Mutating a minibinder against an archaeal eL8/eL30/eS12/Gadd45 domain protein

The most distinctive residue of this site is a tryptophan in a loop near the target's N-terminus. The target is a ribosomal protein eL8/eL30/eS12/Gadd45 domain-containing protein from the TACK group, possibly just one domain of it, and the binder is a helical protein of 73 residues. Structures and outcomes alike are a computer model's view of the interface, not laboratory measurements.

Target sequence: MYIWRWVNITDIKKIESNLPIIYKTGKVLIGFNNVKWALSNEQDKIKAILLARNIPEEHEEEIMKLVKSINREIPVIKLTKTNIEIGDLCGRPHSISTLVIYDIGSAPISEDIFYG

Starting binder: MSEEMKEKLRHFADQLREDPELRRLVREDPEEVRRIMRDVFGFKVRNEADMREYYDFLRDEGVDPEIARLLFQ

Modelled complex:
Amino acid sequence: MYIWRWVNITDIKKIESNLPIIYKTGKVLIGFNNVKWALSNEQDKIKAILLARNIPEEHEEEIMKLVKSINREIPVIKLTKTNIEIGDLCGRPHSISTLVIYDIGSAPISEDIFYG
Amino acid sequence: MSEEMKEKLRHFADQLREDPELRRLVREDPEEVRRIMRDVFGFKVRNEADMREYYDFLRDEGVDPEIARLLFQ
């Protein structure tokens, strides 16, 4: 069951500043189709889903429909960064519009941050 | 303004009162904070009436007048 929660702007920025470490040391799956697959097949392992500021509305709607159909709370956080900026944060040469986090790795944050 | 939007703006007002880092971001780059509010949280400003409504809401929630003016003046 999806429950909407406010995540403060400064917490979103803290997630963003830690995204390089999360991507490098944690367990992350990137890309719209891969995130949809994770929601259908590995929903119990998901800690959070991150969306780019400029994710296409249709893609956001599809992801939210899947999240709402699941019998547990999965945090979905829309970031302040565009898909190009998220790619840069992850050290990738391509844009990243969506990603799923399974494990934050060595990032010095609490997973509670995803819950606001 | 919808009840959902009022709840979001109340949370934003709470953060503006409680988080000096957010206040610093508003003072340094209010246009960027407005853009985030629009794009991330769905606060659409269609006209001057929307600007006044958001300003009045923040002031009613106790947000510093300087901060509220930077965002919605």

That tryptophan is Trp6. After it the target continues through Asn8 into a helix bearing Ile9, Thr10, Ile12 and Lys13, with Arg53, Lys78 and Thr80 completing the site. The binder's first helix lies against the tryptophan loop, its second against the target helix, and its third reaches from Trp6 across to Arg53. Each trial is made from the best design so far, called the reference, and compared with it.

1. Mutating binder histidine 11 to glycine is disfavored by the calculation. In the first helix, His11 rests against the target's Trp4 and Trp6, and without it the binder cannot be placed reliably. Glycine offers those rings no side chain and tends to loosen a helix, either of which could be responsible.

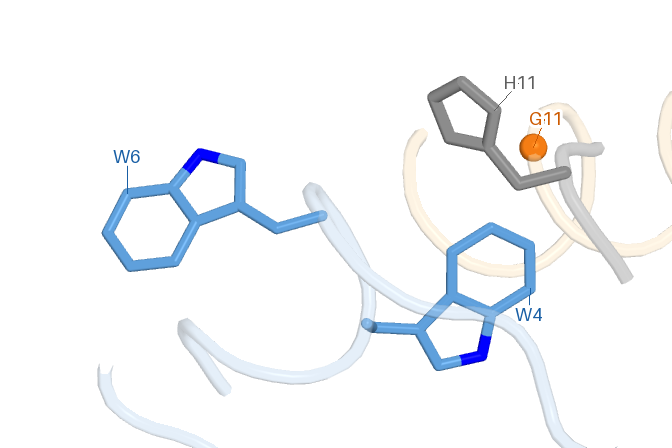
Binder histidine 11 to glycine beside target Trp4 and Trp6, with the old side chain in gray, the new residue in orange and the target in blue. Here and below, any dashes link polar atoms that lie close in one sampled model; only those that persist from model to model count as bonds in the text.

2. Changing glutamate 7 to arginine, lysine 8 to arginine and glutamate 32 to glutamine gives a poorer predicted binder. Binder Lys8 lies along the target's Trp4 and Trp6, while Glu7 only grazes Trp4, and Glu32 the target's Arg53. The variant has no dependable docking position. Added positive charge may be unwelcome at this rather basic site, but the mutations cannot be judged separately.

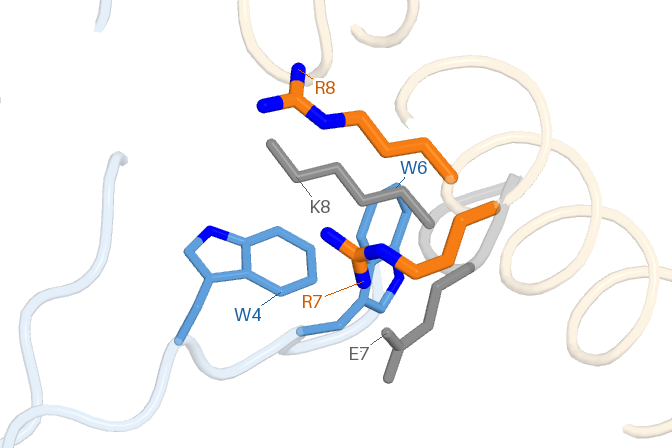
Binder lysine 8 and glutamate 7, each changed to arginine, near target Trp4 and Trp6.

3. With arginine 35 to methionine, the modelled interface improves. Arg35, in the binder's third helix, holds a positive charge close to the target's Arg53. Methionine instead settles against that arginine, and binder Glu32 gains a salt bridge to target Lys13. The likely benefit is that repulsion gives way to a neutral, flexible chain suited to arginine's aliphatic stem. This variant becomes the reference.

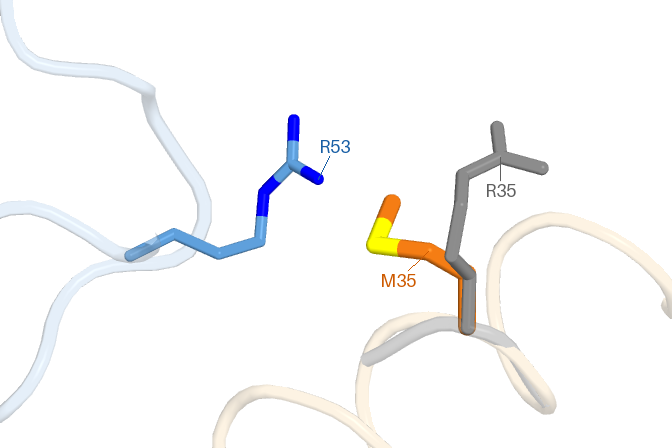
Binder arginine 35 to methionine next to target Arg53.

4. Histidine 11 to tyrosine scores below the reference. The binder's histidine touches both Trp4 and Trp6 of the target, whereas tyrosine keeps Trp6, hydrogen bonds to its backbone and loses Trp4. The larger ring may fit less comfortably, and a new hydrogen bond is evidently no guarantee of a better prediction.

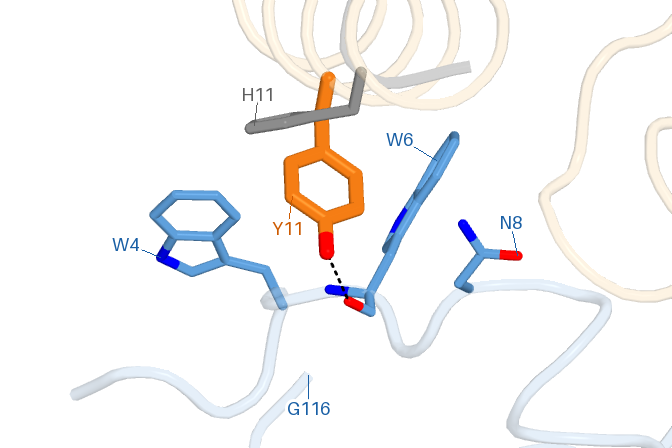
Binder histidine 11 to tyrosine with target Trp4, Trp6, Asn8 and Gly116.

5. Phenylalanine 41 to isoleucine is predicted to be deleterious. From the binder's third helix, Phe41 spans the target's Trp6, Ile9 and Ile12; isoleucine no longer reaches Ile12. Binder Lys8 also leaves Trp6, and Gln15 loses a hydrogen bond to target Asn8, although binder Val40 picks up Arg53. This hydrophobic patch seems to need the reach of a ring.

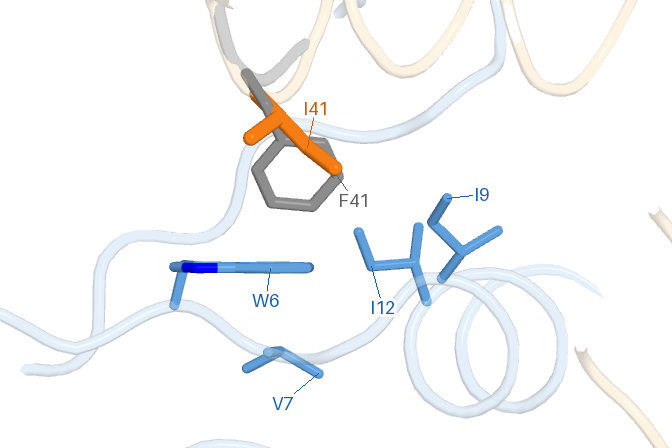
Binder phenylalanine 41 to isoleucine among target Trp6, Val7, Ile9 and Ile12.

6. Lysine 8 to leucine, phenylalanine 41 to tyrosine and phenylalanine 43 to methionine together are strongly favored by the calculation. Binder Tyr41 keeps the old ring's contacts with target Trp6, Ile9 and Ile12 and adds hydrogen bonds to the backbone of Val7 and Ile9. Leu8 gives up Trp4 but presents a nonpolar surface to Trp6, while binder position 43, in a loop, has no persistent target contact either way. Nearby, binder Glu7 meets Trp6 as Phe12 leaves it, and Gln15 trades its hydrogen bond to Asn8 for one to the Ile9 backbone. Anchoring the tyrosine hydroxyl is an attractive explanation, but no variant isolates it. All three mutations pass into the new reference.

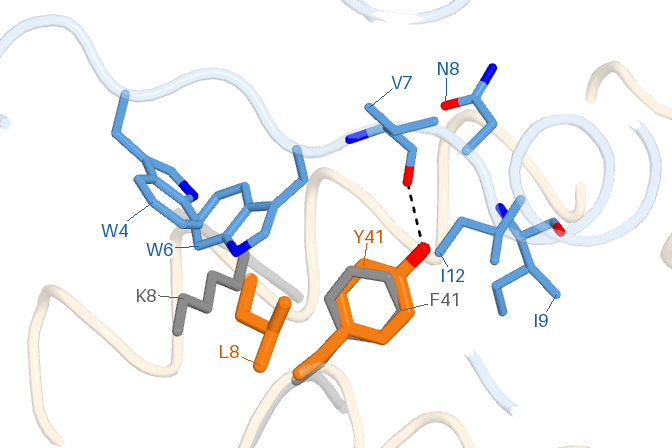
Binder phenylalanine 41 to tyrosine and lysine 8 to leucine, with target Trp4, Trp6, Val7, Asn8, Ile9 and Ile12.

7. On mutating histidine 11 to glycine, phenylalanine 12 to leucine and glutamate 18 to asparagine, the modelled interface deteriorates. Binder His11 now lies against target Trp6 and Asn8, and glycine merely brushes Trp6. Binder residue 12 switches from Ile9 to Trp6, and residue 18 stays clear of the target. Binder Met37 gains contact with Trp6, but Glu7 loses it, and Tyr41 drops its hydrogen bond to Ile9. Thinning the first helix's side chains probably unsettles the fit.

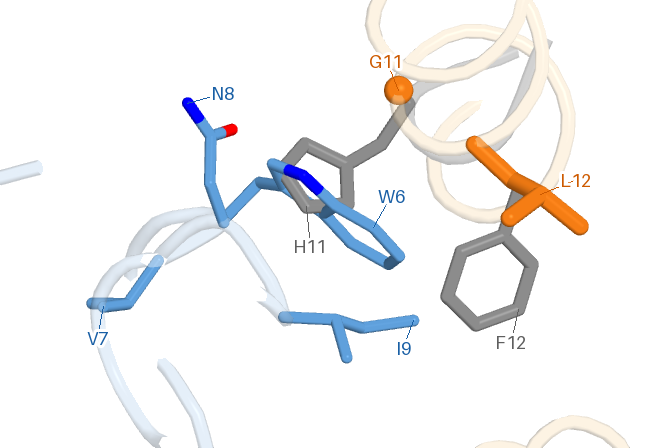
Binder histidine 11 to glycine and phenylalanine 12 to leucine, with target Trp6, Val7, Asn8 and Ile9.

8. The combination of glutamate 7 to aspartate, glutamate 21 to arginine and methionine 35 to isoleucine scores far below the reference. Binder Asp7 still meets target Trp6, and Arg21 still meets Thr10, but Ile35 hardly reaches Arg53. That lost contact may contribute, as may the charge reversal in the second helix, though the contacts alone do not explain so large a drop.

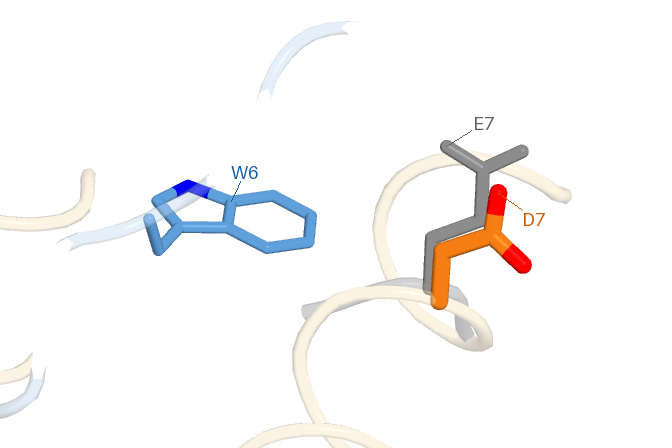
Binder glutamate 7 to aspartate beside target Trp6.

9. Histidine 11 to glycine, alone on the present reference, makes a much poorer predicted binder. The histidine's contacts with target Trp6 and Asn8 shrink to a glancing touch on Trp6. Binder Glu7 loses Trp6, and Tyr41 loses both Ile12 and its hydrogen bond to Ile9. In exchange, binder Phe12 meets Trp6 and Gln15 hydrogen bonds to Trp6 and Thr10, without making up the loss. His11 therefore appears to help hold its neighbors in position.

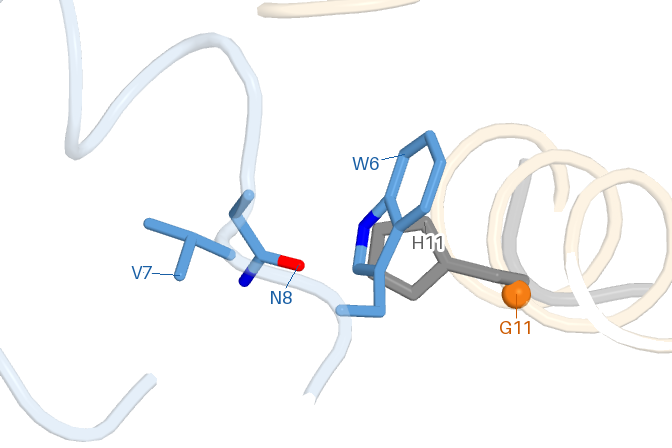
Binder histidine 11 to glycine with target Trp6, Val7 and Asn8.

10. The calculation disfavors methionine 37 to leucine. Met37, in the binder's third helix, has no lasting target contact, and leucine just grazes the target's Ile9. Binder Gln15 shifts its hydrogen bond from the Ile9 backbone to Asn8. The branched side chain may disturb the binder's own packing, but these small changes leave the cause unclear.

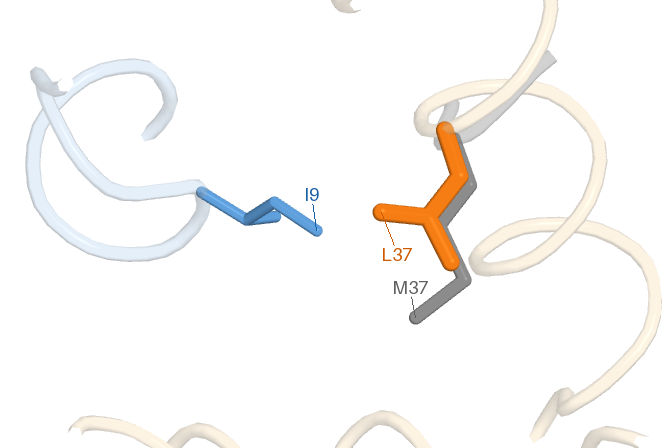
Binder methionine 37 to leucine near target Ile9.

11. Histidine 11 to lysine, valine 40 to threonine and tyrosine 41 to valine are together predicted to be severely deleterious, leaving no trustworthy binding mode. In the reference, binder His11 covers target Trp6 and Asn8, Val40 lies against Lys78 and Thr80, and Tyr41 fills the hydrophobic patch. Valine can supply neither tyrosine's reach nor its hydroxyl, which echoes trial 5, but the blame may be shared.

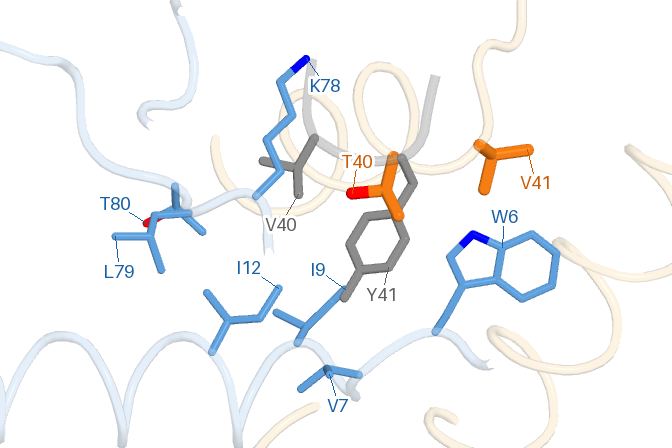
Binder valine 40 to threonine and tyrosine 41 to valine, overlaid on the reference pose, with target Trp6, Ile9, Ile12, Lys78 and Thr80.

12. With glutamate 32 to aspartate, the modelled interface deteriorates sharply. The salt bridge to the target's Lys13 survives, yet binder Met35 loses Arg53, and Glu7 loses Trp6 as Gln15 gains it. Perhaps the shorter acid keeps its partner only by shifting the binder, and aspartate is also less suited to a helix.

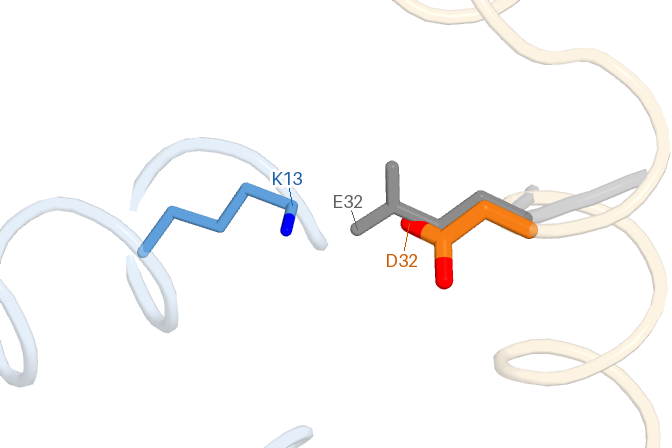
Binder glutamate 32 to aspartate facing target Lys13.

13. Methionine 35 to tyrosine scores below the reference. Whereas the binder's methionine lies against target Arg53, the ring makes only marginal contact, and binder Glu32 moves its salt bridge from Lys13 to Arg53. Aromatic rings often stack on arginine, but the geometry here seems to suit a flexible chain.

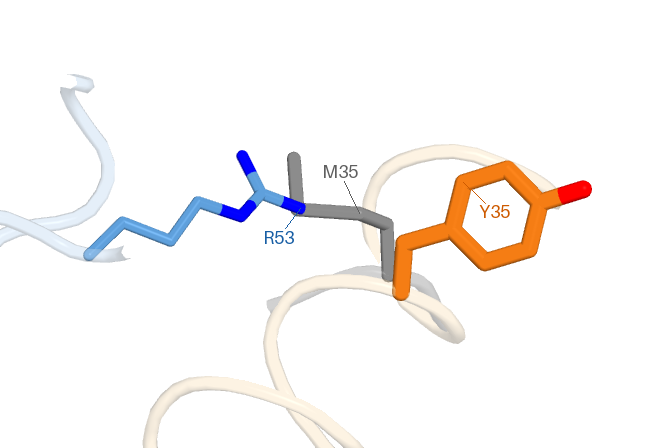
Binder methionine 35 to tyrosine next to target Arg53.

14. Leucine 22 to phenylalanine, leucine 25 to isoleucine and methionine 35 to glutamine yield a far poorer predicted binder. The second-helix residues keep their target partners, Ile9 for position 22 and Lys13 for position 25, but Gln35 scarcely meets Arg53. Binder Glu32 again turns from Lys13 to Arg53, Gln15 swaps the Ile9 backbone for Asn8, and Asp39 gains a backbone hydrogen bond to target Lys78. The resemblance to trial 13 suggests a role for position 35, though the reshaped second helix may also matter.

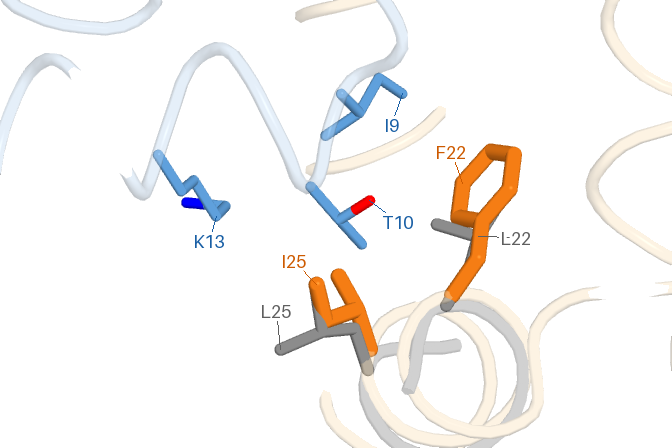
Binder leucine 22 to phenylalanine and leucine 25 to isoleucine, with target Ile9, Thr10 and Lys13.

15. The calculation strongly disfavors leucine 8 to isoleucine with isoleucine 36 to phenylalanine and aspartate 39 to glutamate. In the reference, binder Leu8 touches target Trp6, Ile36 sits against Ile9 and Thr80, and Asp39 forms a salt bridge with Arg53. The variant's placement is too uncertain to read contacts from. Crowding by the phenylalanine is plausible, but is not tested alone.

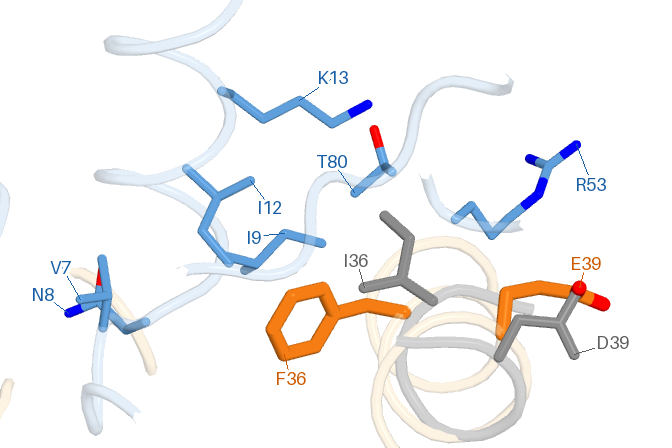
Binder isoleucine 36 to phenylalanine and aspartate 39 to glutamate, with target residues including Ile9, Arg53 and Thr80.

16. Changing leucine 22 to alanine, aspartate 39 to threonine and valine 40 to tyrosine is predicted to be highly deleterious, and no convincing complex emerges. Alanine shortens the binder side chain covering target Ile9, threonine removes the charge paired with Arg53, and tyrosine adds bulk where valine meets Lys78 and Thr80. Any of these could undo the fit.

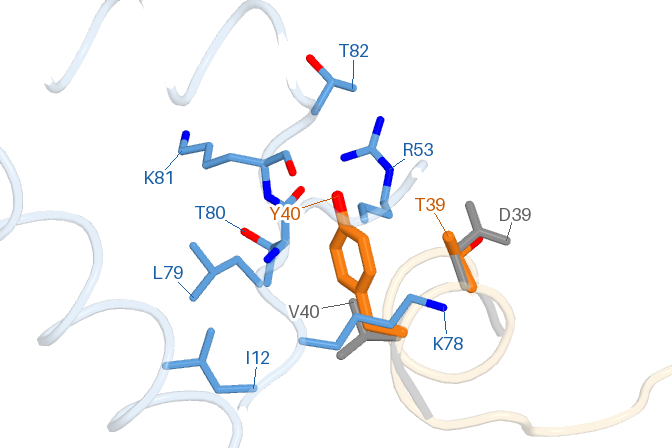
Binder valine 40 to tyrosine and aspartate 39 to threonine, overlaid on the reference pose, with target residues including Arg53, Lys78 and Thr80.

The best design overall comes from trial 6 and carries lysine 8 to leucine, arginine 35 to methionine, phenylalanine 41 to tyrosine and phenylalanine 43 to methionine. It is a far better predicted binder than the starting design, and its interface is modelled with confidence.

Final binder: MSEEMKELLRHFADQLREDPELRRLVREDPEEVRMIMRDVYGMKVRNEADMREYYDFLRDEGVDPEIARLLFQ

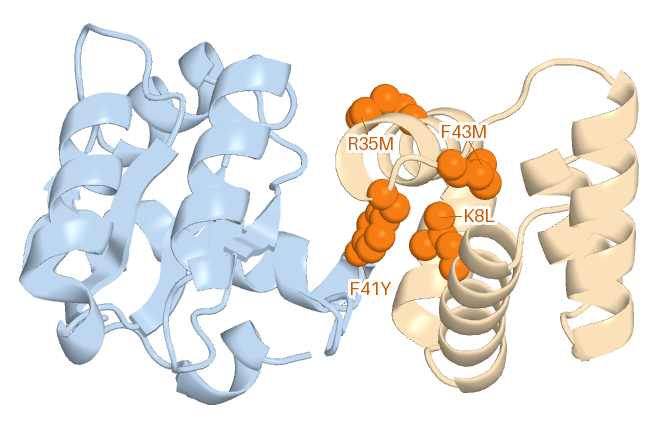
The final complex, with the target in pale blue, the binder in pale orange and the side chains that differ from the start as orange spheres.

The predictions favor a binder that covers the target's Trp6, Ile9 and Ile12. Binder position 41 calls for an aromatic ring, and in the best design it is a tyrosine that also hydrogen bonds to the target backbone. Position 11 prefers histidine over glycine or tyrosine, with a nonpolar Leu8 alongside. Facing the target's Arg53, binder position 35 does best with a neutral, flexible methionine, and position 32 prefers glutamate over aspartate for pairing with target Lys13. Binder Met37 is also worth keeping.

The binder's Leu22, Leu25, Ile36 and Val40 supply aliphatic packing and Asp39 a salt bridge, although these are changed only in combinations, so their individual needs are less certain. The predictions argue against a positive charge beside the target's Arg53, against stripping side chains from around Trp6, and against assuming that a conservative substitution preserves the fit.